The target is a DUF6668 family protein from Corynebacterium.

Target sequence: MPATFAPAFWLVAAHGGAGVTTLERFWLPAADASRTWPQEDDSTACVVVARSTKAGLEAAGQTILNDTGAANIVGLVVVADVPGKLPKDLMHKLRMLEEQLPVWRIGYLPKLRLVDEEQLASWQPGDEIDTSRKAKKLGLDERVPAQVVRVGDEIFTTVRAHRDQSATAQDS

Starting minibinder: SDRYTLKEAVQAAPGIIQEHKPEVFGMTYDELAEFLARKFRENGVDGVSDELLKEVVDYEPKILPLRN

Folding the sequences together gives this model.
């Protein structure tokens, strides 16, 4: 069968309001799985997304235990719900999850309230990360925050490494 | 002449793909090339040949995150 265009990885919300729509807009290689597990395409890599709340981390734990069929959970993205340090109890829960799978953290993004989702900038692999003070002042409609780019790039690199390993083991 | 370059077409493709998720997923690469050609023409990108648009689809880093 001819190859088809697919995202590099799917985003699976552990709960409502996890931030998947925002991350899909930021990360060109990603797609919202609409809270289902992909079964039919060449891309079965999934990343679970949750807020850094008690309910969010509990929902993440439940989601990563699901029978996903052909889908593979490559990691968890935890998005901050408020600014500041994560309380000790939540940090402990997060560290327990880190023993099971890769966890990427995205800090609080206060500028999200200043833009509509349709206006968000997008990042793709190969884009340069501008860390200058001038770039940090840009709105989310002009620039994807460096922390968000780094997480997207790390996930993309992880997925590409897994696919390269699978391709060399393939029988056809 | 004042035709769009391959570089300009490739630069426009990510925005089009972003706006048409999830519709573009599951297309063959020939179908994706035809889809992008239509969207380029709808957005006033004239003079981009079908052959050039096939090269856009083959441009791995920006359009084909899982290919090659």
């Amino acid at each position: 069968m001819p190859a088809t265009f697919a995202p590099a990885f799917w985003l699976v919300a552990a709960h409502g309001g996890a931030g998947v729509t925002t991350l899909e807009r930021f990360w060109l290689p990603a797609a919202d799985a609409s809270r289902t597990w992909p079964q039919e395409d060449d891309s079965t890599a999934c990343v679970v997304v949750a807020r850094s709340t008690k309910a969010g981390l509990e929902a993440a734990g439940q989601t990563i235990l699901n029978d996903t069929g052909a889908a593979n959970i490559v990691g968890l993205v935890v998005v901050a719900d408020v600014p500041g340090k994560l309380p000790k109890d939540l940090m402990h829960k997060l560290r327990m999850l880190e023993e099971q799978l890769p966890v990427w953290r995205i800090g609080y993004l206060p500028k999200l309230r200043l833009v509509d989702e349709e206006q968000l900038a997008s990042w793709q692999p190969g884009d340069e990360i501008d860390t200058s003070r001038k770039a940090k002042k840009l709105g989310l409609d002009e620039r994807v925050p460096a922390q968000v780019v780094r997480v997207g790039d790390e996930i993309f690199t992880t997925v590409r490494a897994h696919r390269d390993q699978s391709a060399t083991a393939q029988d056809s | 002449s004042d035709r769009y370059t391959l570089k300009e077409a490739v630069q426009a493709a990510p925005g089009i793909i972003q706006e048409h998720k999830p519709e573009v997923f599951g297309m063959t690469y020939d179908e994706l090339a035809e889809f992008l050609a239509r969207k380029f023409r709808e957005n006033g990108v004239d003079g981009v040949s079908d052959e050039l648009l096939k090269e856009v689809v083959d441009y791995e880093p920006k359009i084909l995150p899982l290919r090659n």

All structures and binding changes here are computed by a model that evaluates predicted interfaces, and none is measured.

The first mutant combines K21E, L32Q and P61K, and predicted affinity decreases sharply. In the starting binder, K21 hydrogen-bonds to the target backbone at E24, W27, L28 and A30, L32 rests against target F5, and P61 has no steady contact. Glutamate cannot donate hydrogen bonds to backbone carbonyls as lysine does, a plausible cause, but the mutant has no reliable pose and the mutations cannot be separated.

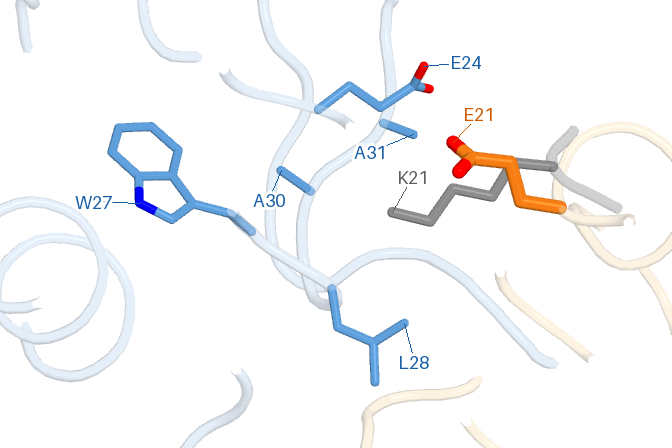
K21E overlaid on the earlier pose near target E24, W27, L28 and A30, with the old side chain gray, the new one orange and target residues blue. These views use one predicted model apiece and draw its polar contacts as dashes; the text goes by what most predictions agree on, which may be fewer bonds.

I17A is predicted to impair binding severely. I17, on the binder's first helix, lies against target F5, and with alanine no convincing placement emerges. The smaller side chain probably leaves that ring poorly covered.

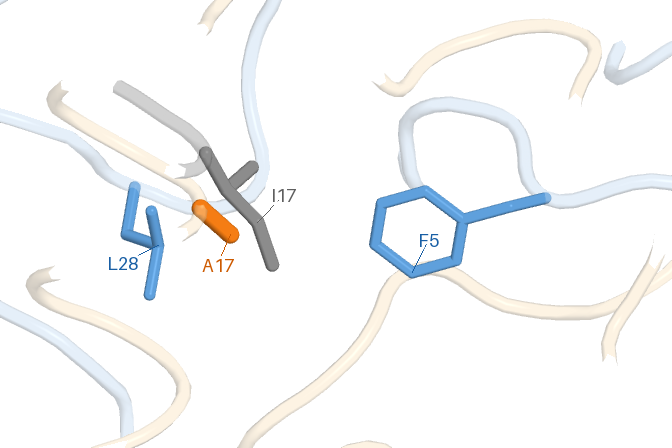
I17A beside target F5 and L28.

With L64F, predicted binding is improved. The leucine in the binder's C-terminal loop touches target F5, whereas phenylalanine reaches A6, L28 and P29, a nonpolar patch that seems to suit a broad ring. The pose shifts: binder I17, V24 and F25 leave target F5, P61 meets it, and I63 settles against target P29 and P125. This mutant becomes the current lead.

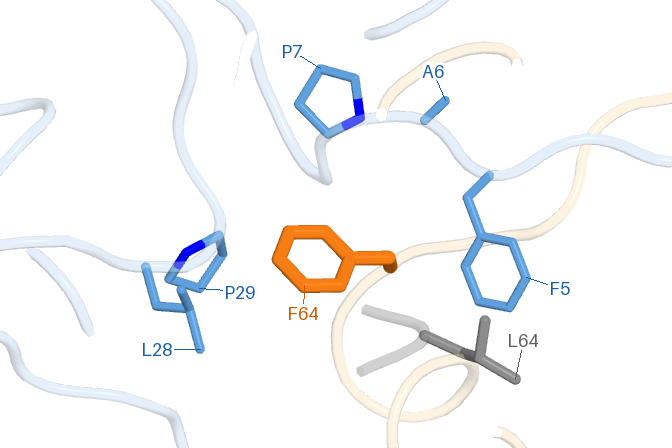
L64F among target F5, A6, L28 and P29.

Predicted affinity increases again with Y59F, which is carried forward. The tyrosine on the binder's third helix hydrogen-bonds to target Q124, while phenylalanine only grazes it. The hydroxyl appears dispensable, though the contacts do not explain the gain.

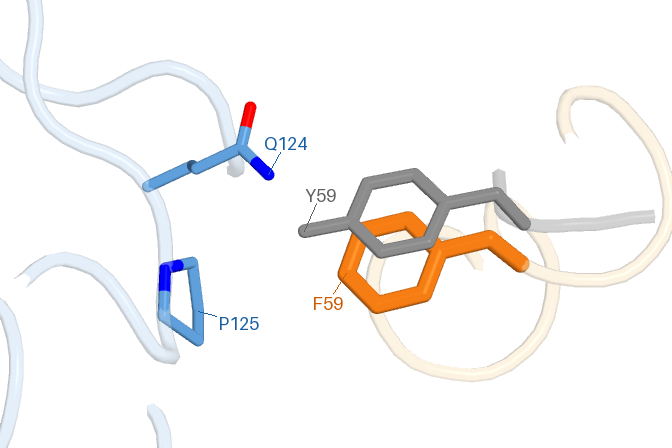
Y59F near target Q124 and P125.

L66F is predicted to impair binding. Leucine in the binder's tail lies along target A3, T4 and F5, but the ring goes to V159 and R163 instead, and binder P65 loses its backbone hydrogen bond to target A6. The bulkier residue may pull the tail out of register.

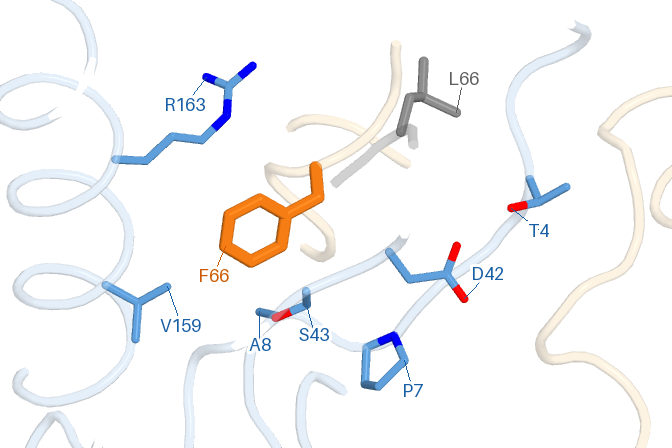
L66F with target T4, V159 and R163.

Pairing P14K with F25L greatly reduces predicted affinity. Binder K14 keeps the proline's contacts with target L28 and Q124 and adds a hydrogen bond to Q124. In the loop after the first helix, L25 trades the phenylalanine's contacts with target P7 and A31 for F5 and W10, keeping A6. Binder P61 and I63 lose contacts too, so the cost may lie in how the whole binder sits.

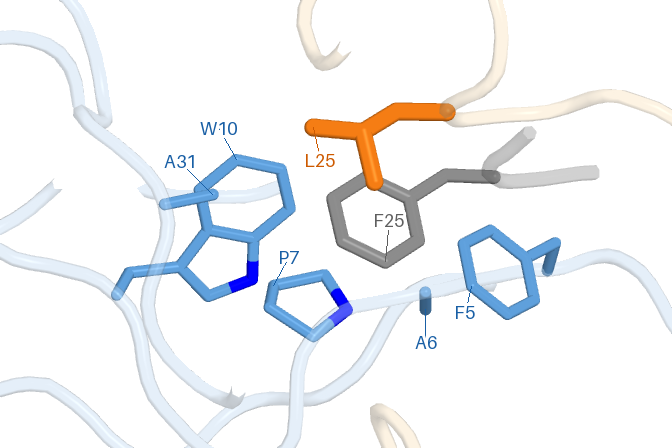
F25L amid target F5, A6, P7, W10 and A31.

For D2S, predicted binding is reduced. Neither residue at this N-terminal binder position steadily touches the target. Binder V57 and P61 give way to I17, V24 and F25 on target F5, but nothing local explains why.

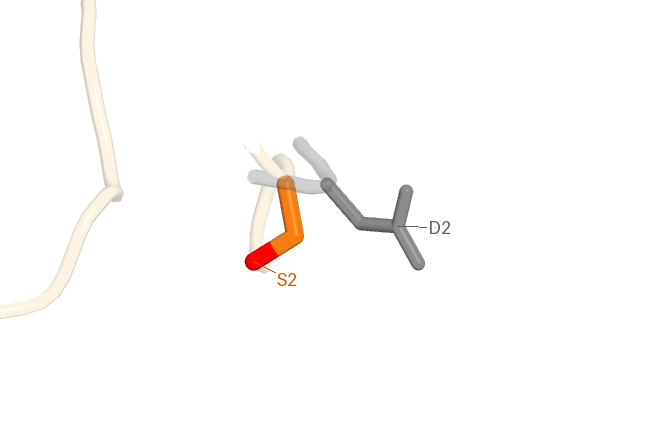
D2S with the old binder overlaid on the new pose and no target residue close enough to draw.

Q18H and K21L together are predicted to impair binding badly. In the current lead, Q18 hydrogen-bonds to the backbone of target E24 and leans on R25, beside the backbone site held by binder K21. The mutant finds no dependable pose. Leucine cannot replace the lysine's hydrogen bonds, although the histidine may contribute to the loss.

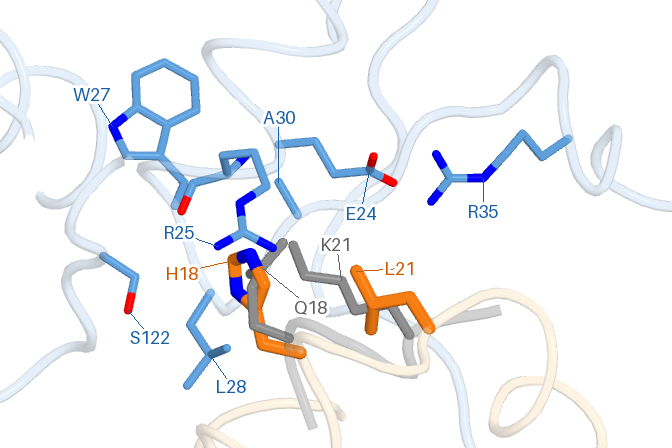
Q18H and K21L near target E24, R25, W27, L28 and A30.

Predicted affinity increases markedly with E60Y and K62N, both on the binder's third helix, and both are kept. E60 lies against target F5, whereas Y60 lightly brushes F5, L28 and Q124. Position 62 only skims target F156 and R160 before and after, and binder F59 now rests on Q124. Removing charges near nonpolar F5 and positive R160 may help, but such light contacts hardly explain the size of the gain.

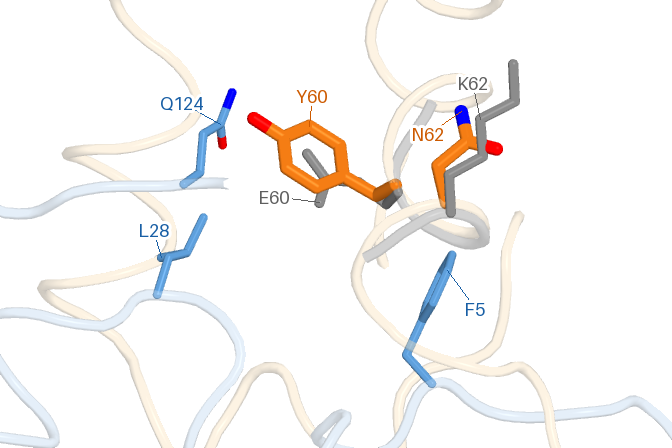
E60Y and K62N, with target F5, L28 and Q124.

P14K with Q18R leaves predicted binding essentially unchanged. Where proline only touches target Q124, K14 adds a salt bridge to D127 and a hydrogen bond to the S122 backbone. R18 exchanges the glutamine's hydrogen bonds to target E24 and S122 for one to the L120 backbone, but brings its charge close to target R25. Gains and costs may cancel, and the current lead stays.

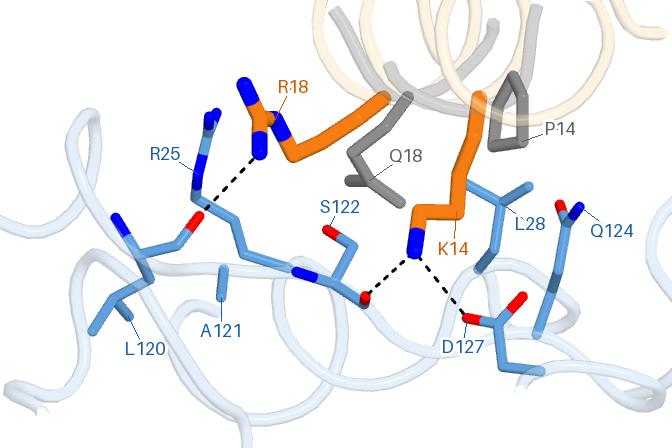
Q18R and P14K near target R25, L120, S122, Q124 and D127.

The E19Q and F25V mutant shows reduced predicted binding. Binder position 19 hardly reaches target R25 with either residue. Valine retains only target P7 from the phenylalanine's A6, P7 and A31 patch, so it may be too short, though losing a negative charge near R25 could also matter.

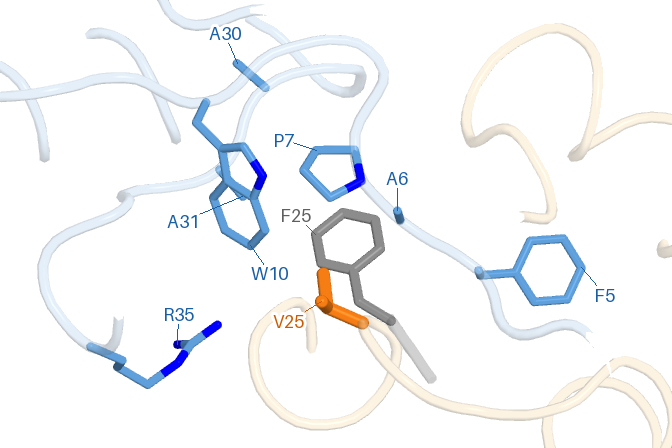
F25V near target A6, P7 and A31.

N68W is predicted to impair binding. The binder's terminal asparagine hydrogen-bonds to the backbone of target A3, and tryptophan gives that up to spread over M1, P2 and A3. Added surface against a probably mobile terminus seems poor compensation.

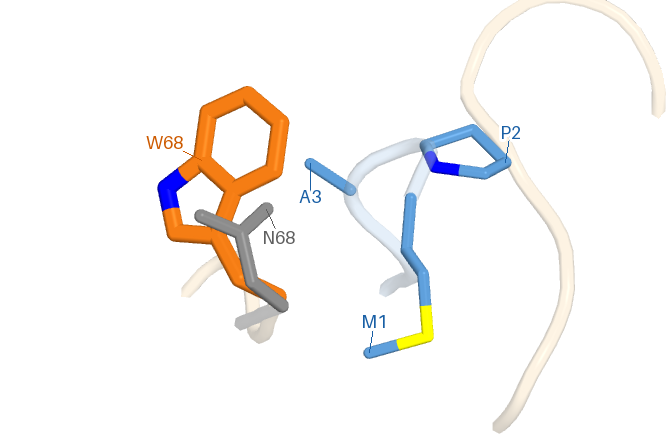
N68W beside target M1, P2 and A3.

Predicted affinity falls steeply with K21W and F64G, and no credible pose remains. Tryptophan cannot reproduce the lysine's hydrogen bonds to the target backbone, and glycine removes the ring covering target F5, L28 and P29. Either might suffice.

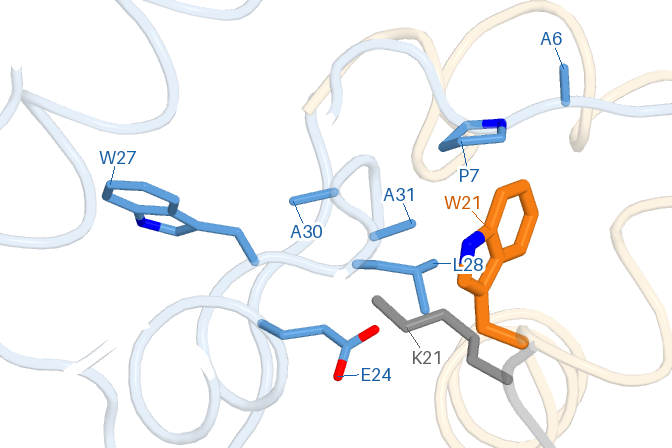
K21W overlaid on the earlier pose near target E24, W27, L28 and A30.

With F25D and F64I, predicted binding is greatly reduced and the placement is uncertain. Aspartate would put a charge against nonpolar target A6, P7 and A31, while isoleucine offers less surface to F5, L28 and P29. Their separate effects are unknown.

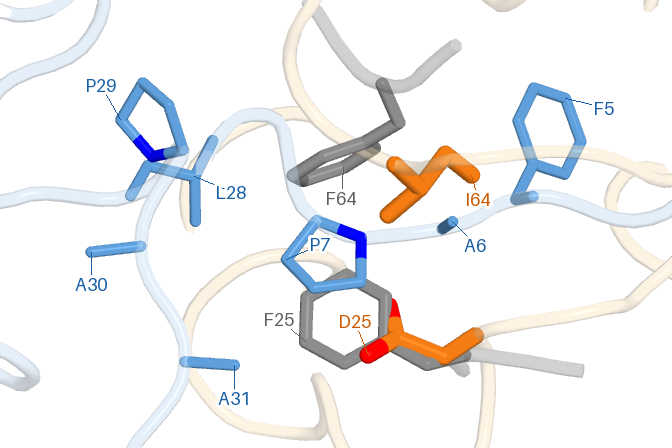
F64I and F25D overlaid on the earlier pose near target F5, A6, P7, L28, P29 and A31.

R67H makes little difference to predicted affinity and is not kept. Histidine in the binder's tail loses the arginine's salt bridge to target D42 and hydrogen bond to T44, but preserves backbone pairing with T4 and contact with A6. Those retained contacts probably matter more.

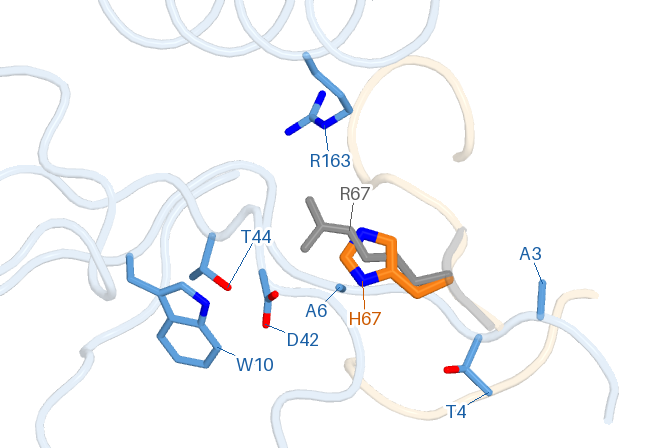
R67H with target T4, A6, D42 and T44.

Combining K21E, F59Y and N68D is predicted to impair binding heavily, leaving no trustworthy pose. The mutant restores the hydroxyl near target Q124 and puts acids where binder K21 and N68 hydrogen-bond to the target backbone. Every replacement of K21 has accompanied such a collapse, which implicates it, though it is never mutated alone.

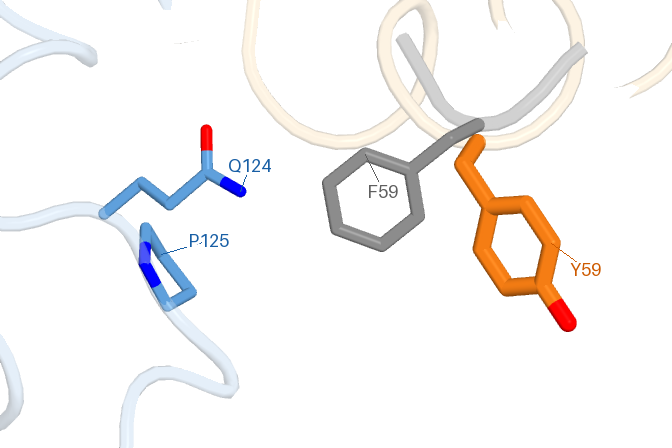
F59Y overlaid on the earlier pose beside target Q124 and P125.

Predicted affinity increases with P14K, Q18R and F25L, giving a new current lead. K14 again reaches target S122 and D127, and R18, still near R25, now hydrogen-bonds to the backbone of both E118 and L120. L25 keeps target A6 and P7 but releases A31, while binder K7 and Q11 gain polar contacts with target E128 and D127. Since P14K with Q18R was neutral on the same lead, F25L appears to tip the balance, perhaps by letting the first helix settle. The benefit depends on context, given the earlier predicted loss for P14K with F25L.

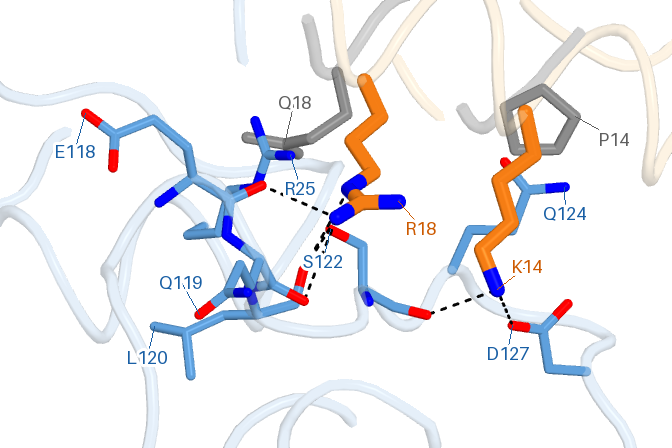
Q18R and P14K near target R25, E118, L120, S122 and D127.

M27Y causes a large decrease in predicted affinity. Binder M27 pairs through its backbone with target F5, whereas the mutant adopts a different pose in which tyrosine only grazes P2 and A3. The ring may disturb the loop shape needed for that pairing.

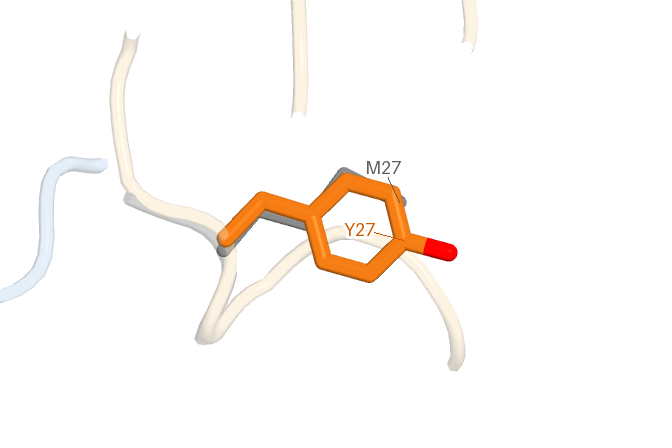
M27Y with the old binder overlaid on the new pose and no target residue close enough to draw.

Predicted binding is much reduced by R18M, F64Y and L66V. Methionine avoids the like charge of target R25 but forfeits the hydrogen bonds to E118 and L120. Binder Y64 keeps target L28 and P29 while losing F5 and A6, and V66 holds only A3, losing T4 and F5. All three thin the interface, so none can be singled out.

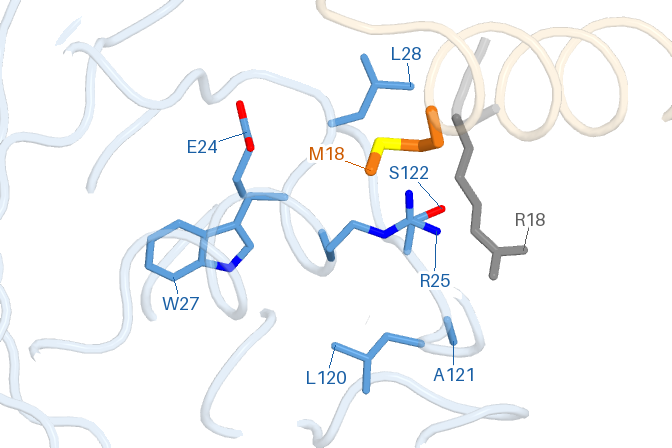
R18M near target R25, L120 and S122.

The best design carries P14K, Q18R, F25L, Y59F, E60Y, K62N and L64F, with a confidently modelled interface and far better predicted binding than the start.

Final sequence: SDRYTLKEAVQAAKGIIREHKPEVLGMTYDELAEFLARKFRENGVDGVSDELLKEVVDFYPNIFPLRN

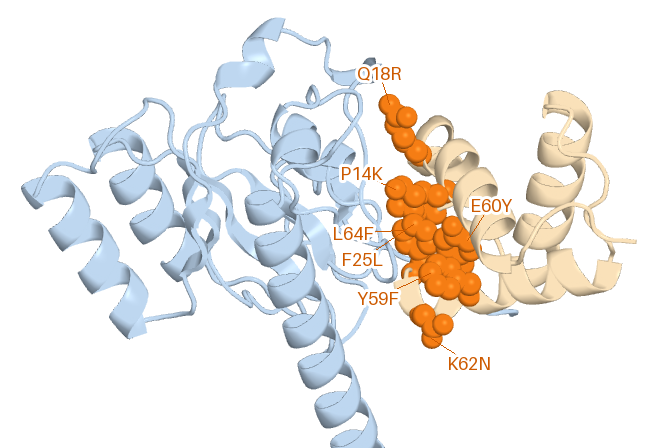
The final complex, with the target pale blue, the binder pale orange and side chains that differ from the start as orange spheres.

The predictions favor a binder that encloses target F5 and its neighbours, pairing backbones through binder G26, M27, P65 and R67. They favor nonpolar side chains around this segment and target L28 and P29: isoleucine at 17, phenylalanine at 64, leucine at 66 and, in the final context, leucine at 25. Lysine at 21 appears central for engaging the target backbone from E24 to A30. Aromatics at 59 and 60 suit target Q124, with asparagine at 62 near R160, while K14 and R18, alongside L25, offer long hydrogen-bond donors to the target's E118 to D127 stretch. The predictions argue against shrinking 17, placing bulky rings at 27, 66 or 68 and, on the evidence of combined mutations only, replacing K21 or F64 or making 25 short or acidic.